Substitutions in a minibinder against a methyltransferase-related protein

The starting design is a three-helix minibinder of 67 residues that sits against helices and a neighbouring loop of its target, methylated-DNA-protein-cysteine methyltransferase related protein.

Target sequence: MEKPDSEPGEVPKHAAPSQPTASQTERCTALYAALAQVPAGCVVSYGELAAHAGLGRAARWVGRILSQLPDGTTLPWHRVICAGGRLGLPTGSHAGAEQRCRLRDEGVPVHNDRVDMPRYGWRPTEHSG

Starting design: QSDEELEELLVEILAAIYLLFGGEDGEEVFERYFRRNGISERTARRLLAKARKKFRKYARKRKKKKR

Co-folded model of the target and the binder:
Amino acid sequence: MEKPDSEPGEVPKHAAPSQPTASQTERCTALYAALAQVPAGCVVSYGELAAHAGLGRAARWVGRILSQLPDGTTLPWHRVICAGGRLGLPTGSHAGAEQRCRLRDEGVPVHNDRVDMPRYGWRPTEHSG
Amino acid sequence: QSDEELEELLVEILAAIYLLFGGEDGEEVFERYFRRNGISERTARRLLAKARKKFRKYARKRKKKKR
Repeated sequence: MEKPDSEPGEVPKHAAPSQPTASQTERCTALYAALAQVPAGCVVSYGELAAHAGLGRAARWVGRILSQLPDGTTLPWHRVICAGGRLGLPTGSHAGAEQRCRLRDEGVPVHNDRVDMPRYGWRPTEHSG
Repeated sequence: QSDEELEELLVEILAAIYLLFGGEDGEEVFERYFRRNGISERTARRLLAKARKKFRKYARKRKKKKR
């Protein structure tokens, strides 16, 4: 019966969770690679990002992994939102406020915690460029 | 858009993986990834060195989390 790491600010003696398999590392690499491809001015849902990364139906897992990204990362986590266009991060949270700010700076309007997915949704299926 | 931008994204990805898994145990997976993508051994060493430096910076920020 192990408690999650619920002690913020404590330095982990061994910051290693369960030993990662090669499959776990490859899945996380694929996810981050897919994330890096989302252009400025576009958004994608957690589930769509999982599909683009070849991970199947893994929206919850994607959200968990993206929450681990460090402050100051250049990986565009702010472009990932809930299906249907709703922002999943609360306005009152630091991450939620940053997400909204960065989306607006990229020309993606955010109204009532929503983005117009038909207009701003990323469609990477164009194969003849 | 440029090769430099692509390398910076790859370094960011590698640093995030280091931070997520806490160390060097994943390096054989990175070696396999580099081979699959046609990245030379010399370039791989340079990218890993950059990623370790960035990982250390992020780890320090995480420990000093405030403001």

Helix 1 supplies most of the interface. Its L9, I13, A16, I17, L20 and F21 cover a largely nonpolar surface that includes target C28, Y32, A36 and I65, while E12 hydrogen-bonds to target T73 and T74. Helix 2 lies along target T25, E26 and T29, and helix 3 reaches target Q68 and P70. All structures and binding changes here are computed, and none is confirmed by measurement.

Each mutant is made from the incumbent, the best design so far, and compared with it. Residues belong to the binder unless marked as the target's.

1. Introducing V29Q, Y58V and R62Y is predicted to lower binding sharply. In the incumbent, V29 rests on target A22 and T25, Y58 lies against target P70, and R62 hydrogen-bonds to the backbone of target Q68. The mutant has no reliable placement, so these effects cannot be separated.

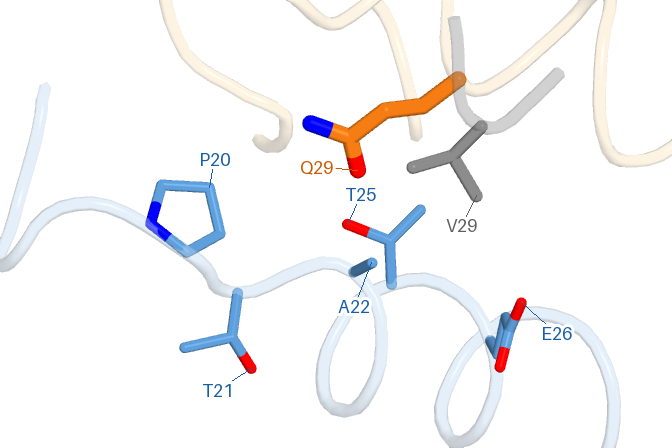
V29Q laid onto the earlier design's pose, with the old side chain gray, the new one orange and target residues, including A22, T25 and E26, blue. Here and below, any dashes link polar atoms that lie close in one sampled model; the text follows the consensus of the predictions, so the two can differ.

2. If the binder takes on I17V, F21H, D25E and Y58L, its engagement will likely be severely impaired. I17 and F21 both meet target C28 in the incumbent, while D25 only grazes target Q19. No dependable pose emerges, perhaps because several packing side chains change together.

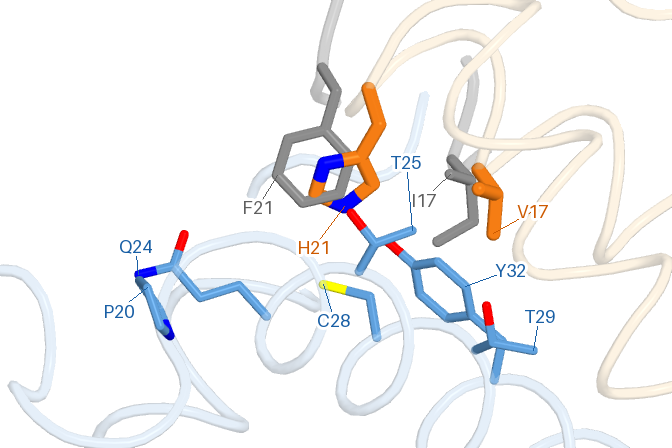
F21H and I17V beside target Q24, T25, C28 and Y32.

3. With L9Q, Y33F and Y58L, the predicted hold on the target is far looser. The original residues touch target A36, T29 and P70 respectively, and the mutant's position is uncertain. Losing Y58 is common to every mutant so far, which suggests that its ring matters against the target proline.

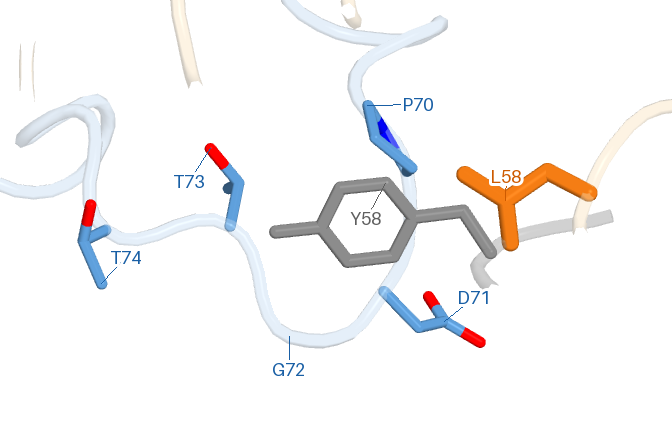
Y58L beside the target loop from P70 to T74.

4. For the I17V and R67Q mutant, predicted binding improves, and it becomes the incumbent. Valine, one carbon smaller, keeps target C28 and Y32 and adds target T29. Elsewhere, I13 leaves target L75 and Y33 leaves target T29. Position 67 has no lasting contact either way, so valine's fit is the likelier cause, though it is not tested alone.

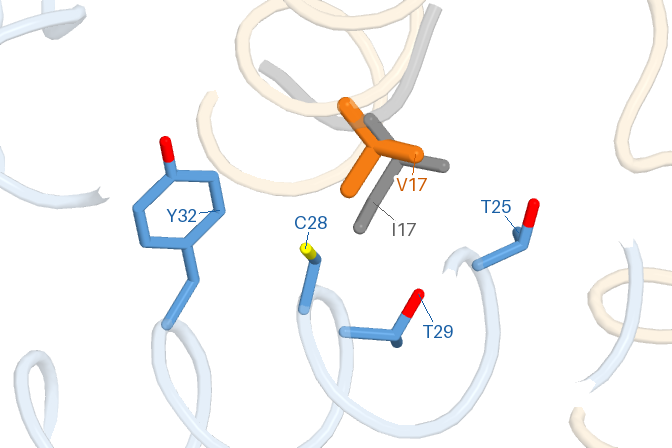
I17V among target T25, C28, T29 and Y32.

5. The computed consequence of F21H, D25E and E28R is a loss in complex formation. Histidine meets target Q24, T25 and C28 as phenylalanine does, and positions 25 and 28 stay off the interface. I13 regains target L75 while V29 loses target A22. These small shifts do not clearly explain the result.

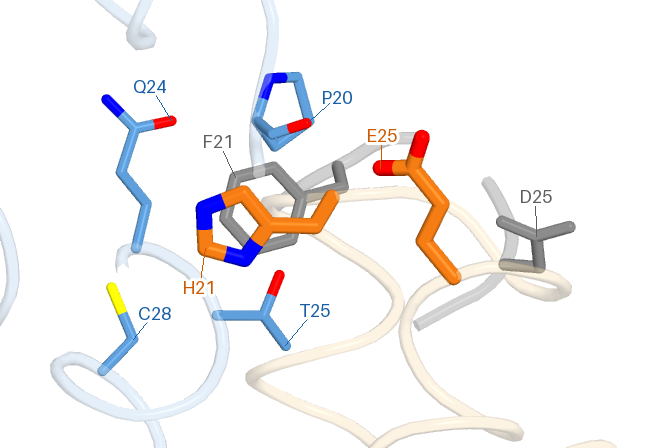
F21H and D25E with target P20, Q24, T25 and C28.

6. Applied together, L20W, F21Q, Y58H and K65D are predicted to be highly detrimental. No trustworthy pose results. Tryptophan may be too large for the space L20 fills among target C28, Y32, I65 and Q68, and aspartate replaces the salt bridge from K65 to target D71 with a pair of like charges.

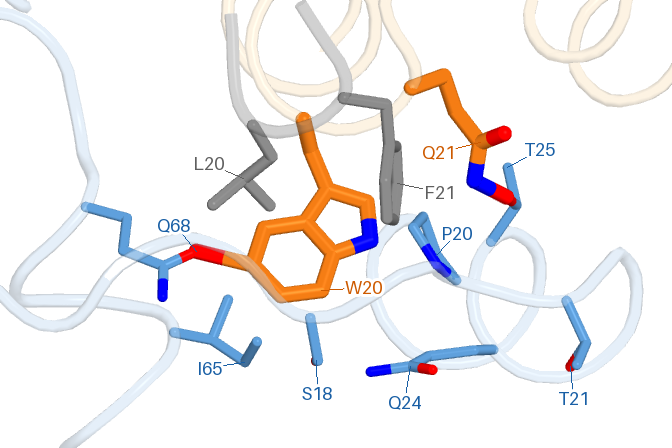
L20W and F21Q near target Q24, T25, I65 and Q68.

7. Introducing V17N, V29I and R62S is expected to lower binding greatly. The mutant cannot be placed reliably. Asparagine brings an amide to a site against target C28 and Y32, where it may lack hydrogen-bond partners. Isoleucine adds bulk near target T25, and serine is probably too short to reach target Q68.

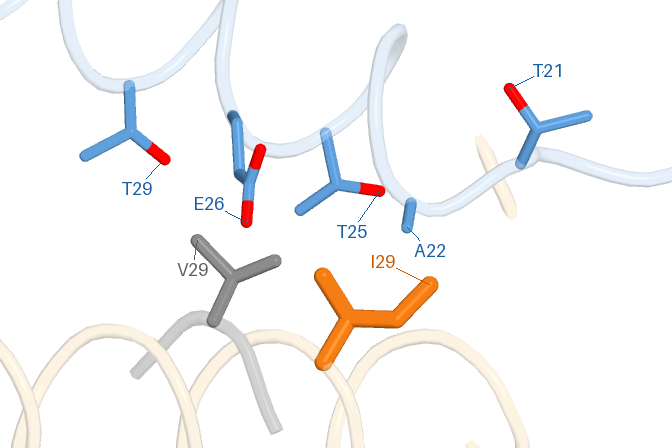
V29I beside target A22, T25, E26 and T29.

8. If the binder takes on V17N, F21Q, V29N and Y58V, engagement is predicted to be badly impaired. Nonpolar side chains facing the target helix around T25 and C28 become amides, and the ring against target P70 goes. The pose is again unresolved, plausibly because too little hydrophobic surface remains.

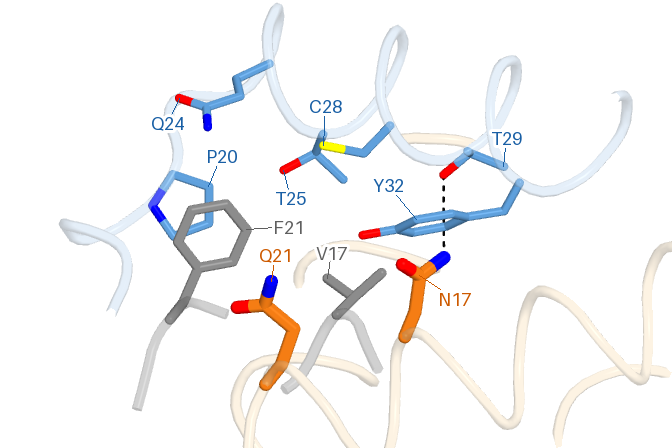
V17N and F21Q facing target T25, C28, T29 and Y32.

9. With F21H and R62E, the modelled hold is much looser. H21 keeps target T25 but loses target Q24 and C28, and E62 gives up the hydrogen bond to the backbone of target Q68. Either loss, or their combination in this pose, could be responsible.

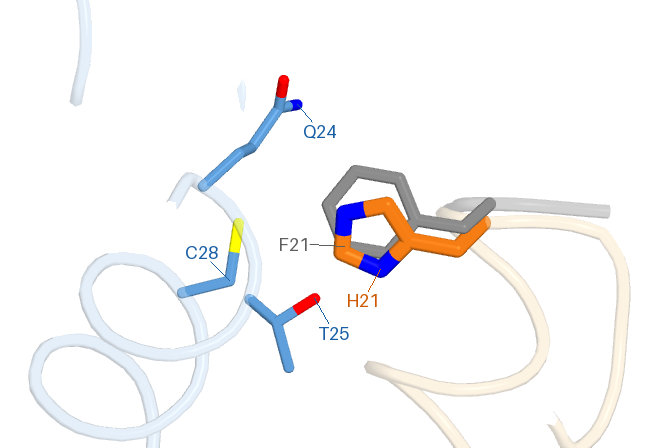
F21H beside target Q24, T25 and C28.

10. For the I13A, F21A and R36Q mutant, computed binding improves, making it the incumbent. A13 keeps target Y32 and trades target A33 for L75, A21 only brushes target T25, and position 36 has no stable contact before or after. The binder shifts, bringing L9 onto target T74 and L75 and Y33 onto target T29. The smaller side chains may let helix 1 settle more favorably.

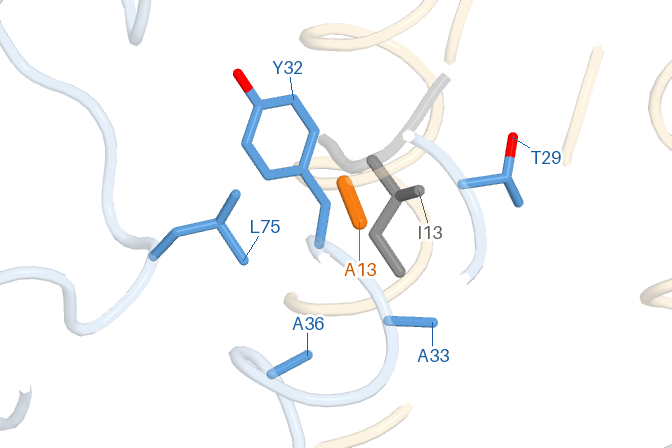
I13A among target Y32, A33, A36 and L75.

11. The predicted consequence of L9Q, A13G, L20I and A21R is a large loss in complex formation. Q9 loses target T74 and L75, G13 scarcely reaches target Y32 and L75, and I20 leaves target C28. E12 also loses its bond to the backbone of target T74. New contacts from R21 to target Q24 and T25, and from Q1 to target A36, apparently cannot compensate.

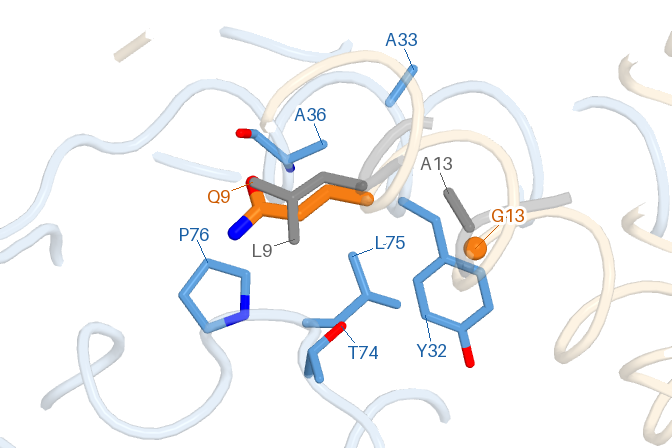
L9Q and A13G near target Y32, A36, T74 and L75.

12. Applied to the incumbent, A13G, L19H, D25N and R62Q are predicted to be strongly detrimental. H19 still meets target P70 and N25 gains target T25, but Q62 lets go of target Q68. Glycine nearly loses target Y32 and L75, and L9 slips off the latter. Glycine also destabilizes helices, making it a reasonable suspect.

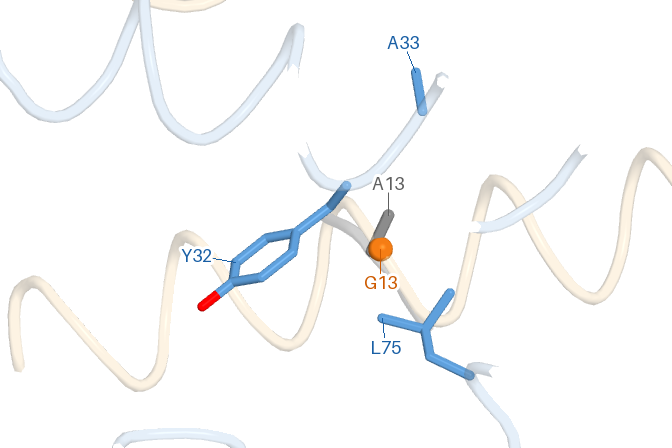
A13G beside target Y32, A33 and L75.

13. Introducing A21H and K61R is expected to leave binding about the same, and the incumbent stays. Histidine reaches target Q24, T25 and C28, and R61 skims target D71. Meanwhile E12 loses its packing against target T73 and its backbone bond to target T74, so gains and losses may cancel.

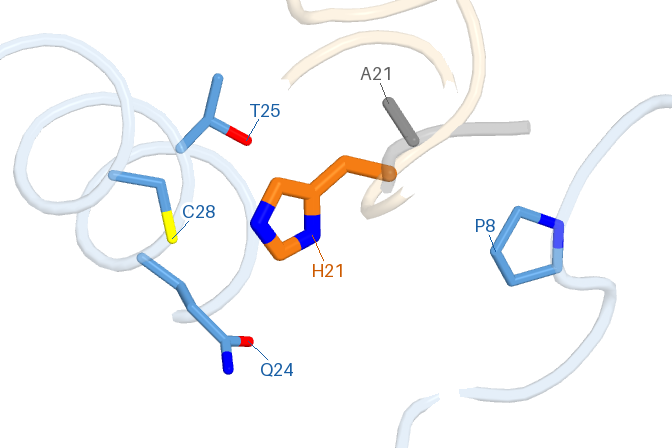
A21H near target Q24, T25 and C28, with the old binder laid onto the new pose.

14. If the binder takes on L20H and A21H, its modelled engagement is severely impaired. H20 exchanges target Y32 for I65 and hydrogen-bonds to target Q68, while E12 loses the same contacts as in mutant 13. Since A21H is tolerated there, L20H is the likely cause: a new hydrogen bond may not repay the cost of burying a polar ring.

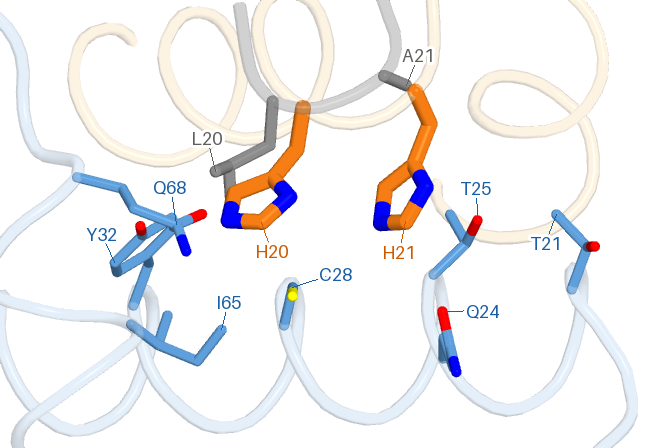
L20H and A21H among target T25, C28, Y32, I65 and Q68.

15. With L6R, Y33F, L47V and R62E, the predicted hold is tighter, and this mutant becomes the incumbent. F33 covers target T29 and A33 as tyrosine does, without a hydroxyl to accommodate. R6, V47 and E62 make no persistent contact, so the bond from R62 to target Q68 is dispensable here. The contacts do not account for the gain.

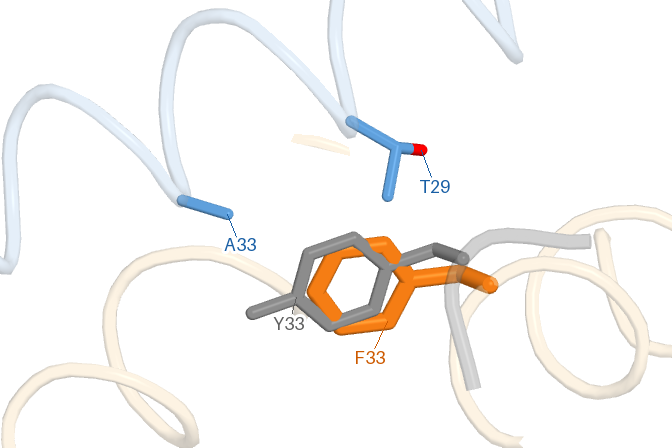
Y33F beside target T29 and A33.

16. For the A21H, K54R and K61R mutant, predicted binding persists roughly unchanged, and the incumbent is kept. Histidine turns alanine's glancing contacts into packing against target Q24, T25 and C28. Position 54 stays clear, and position 61 still only brushes target D71. Extra contact at position 21 again brings no evident benefit.

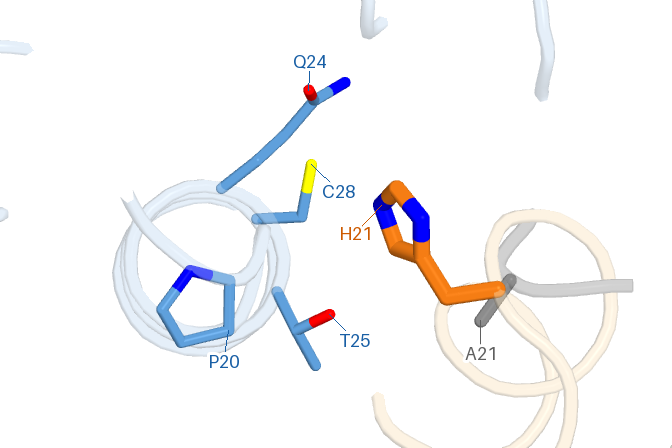
A21H with target P20, Q24, T25 and C28.

17. The computed consequence of L9N and K50R is a large loss in complex formation. Asparagine keeps target A36 and hydrogen-bonds to its backbone, but abandons target T74 and L75. As position 50 is off the interface, the likely cause is losing a leucine that spans the target's helix and loop.

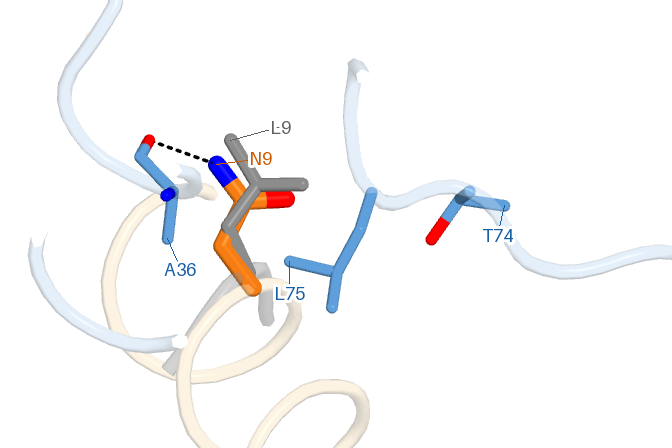
L9N near target A36, T74 and L75.

18. Applied together, L9I, A13G, E24T and V29I are predicted to be very detrimental. I9 retains only target A36, and G13 hardly meets target Y32 and L75. T24 loses a faint contact with target Q19, while I29 gains target A22. Thinner packing around target L75 is a plausible cause, suggesting that shape matters at position 9 as well as hydrophobicity.

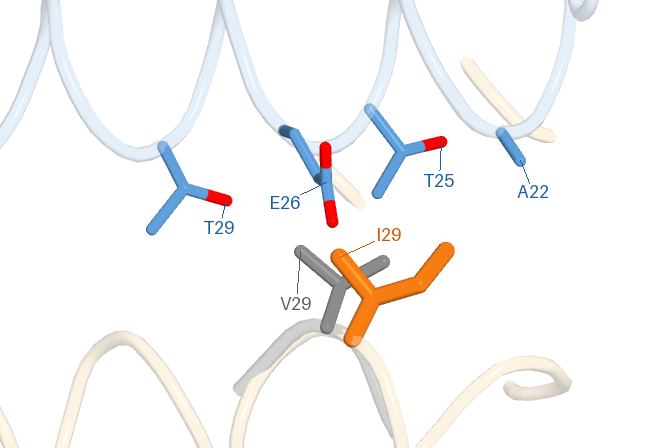
V29I among target A22, T25, E26 and T29.

19. Introducing E12D, L14A, L20I and K65R is predicted to lower binding steeply. The shorter D12 moves a hydrogen bond from target T73 to T74 and loses target L75. I20 swaps target P20 and Q68 for target Q24 and Y32, A14 loses a slight touch on target T29, and R65 drops the salt bridge to target D71. E8 gains target T74, but no single cause stands out.

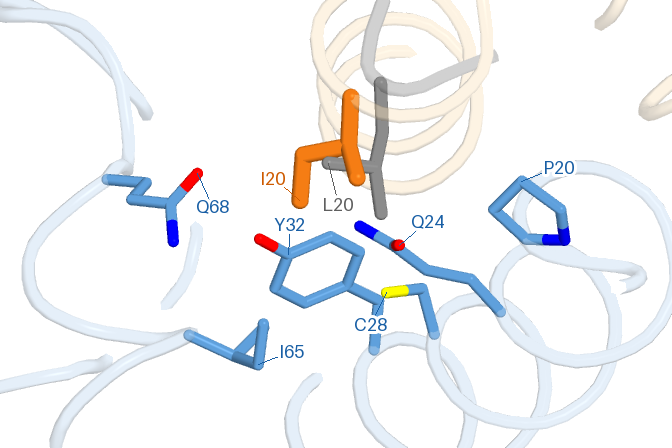
L20I among target P20, Q24, C28, Y32 and Q68.

The best design overall is mutant 15, which has a confidently modelled interface and is predicted to bind far better than the start. It carries I17V and R67Q from mutant 4, I13A, F21A and R36Q from mutant 10, and its own L6R, Y33F, L47V and R62E.

Final design: QSDEEREELLVEALAAVYLLAGGEDGEEVFERFFRQNGISERTARRVLAKARKKFRKYARKEKKKKQ

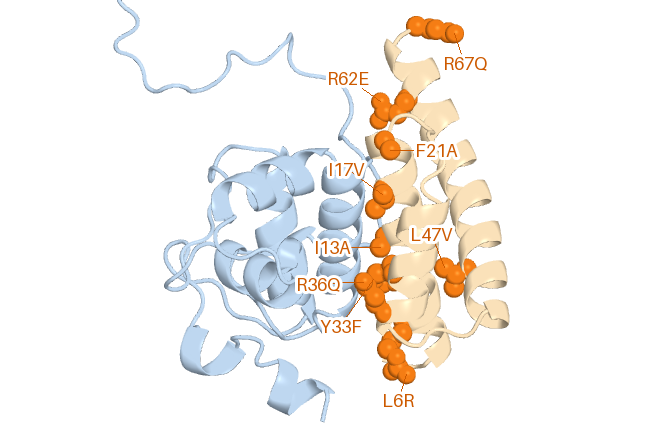
The final complex, with the target pale blue, the binder pale orange and side chains that differ from the start as orange spheres.

Against this target, the predictions favor a closely fitted nonpolar face on helix 1. The clearest preferences are leucine at position 9, spanning target A36, T74 and L75, and leucine at 20, against target C28 and Q68. Between them, small side chains suit target Y32: alanine at 13 and 16, and valine at 17. Position 21 needs no more than alanine in the shifted pose, though histidine is tolerated.

Around that core, the favored design keeps E12 bonded to target T73 and T74, L19 and Y58 on target P70, V29 on target T25, and F30 and F33 on target T29. Salt bridges join R32 to target E26 and K65 to target D71.

Because substitutions come in groups, individual preferences remain inferences. The predictions argue against polar residues at 9, 17, 20 and 29, isoleucine at 9, 20 and 29, tryptophan at 20, glycine at 13, and replacing Y58. They also disfavor giving up well-fitted leucine packing for a new hydrogen bond.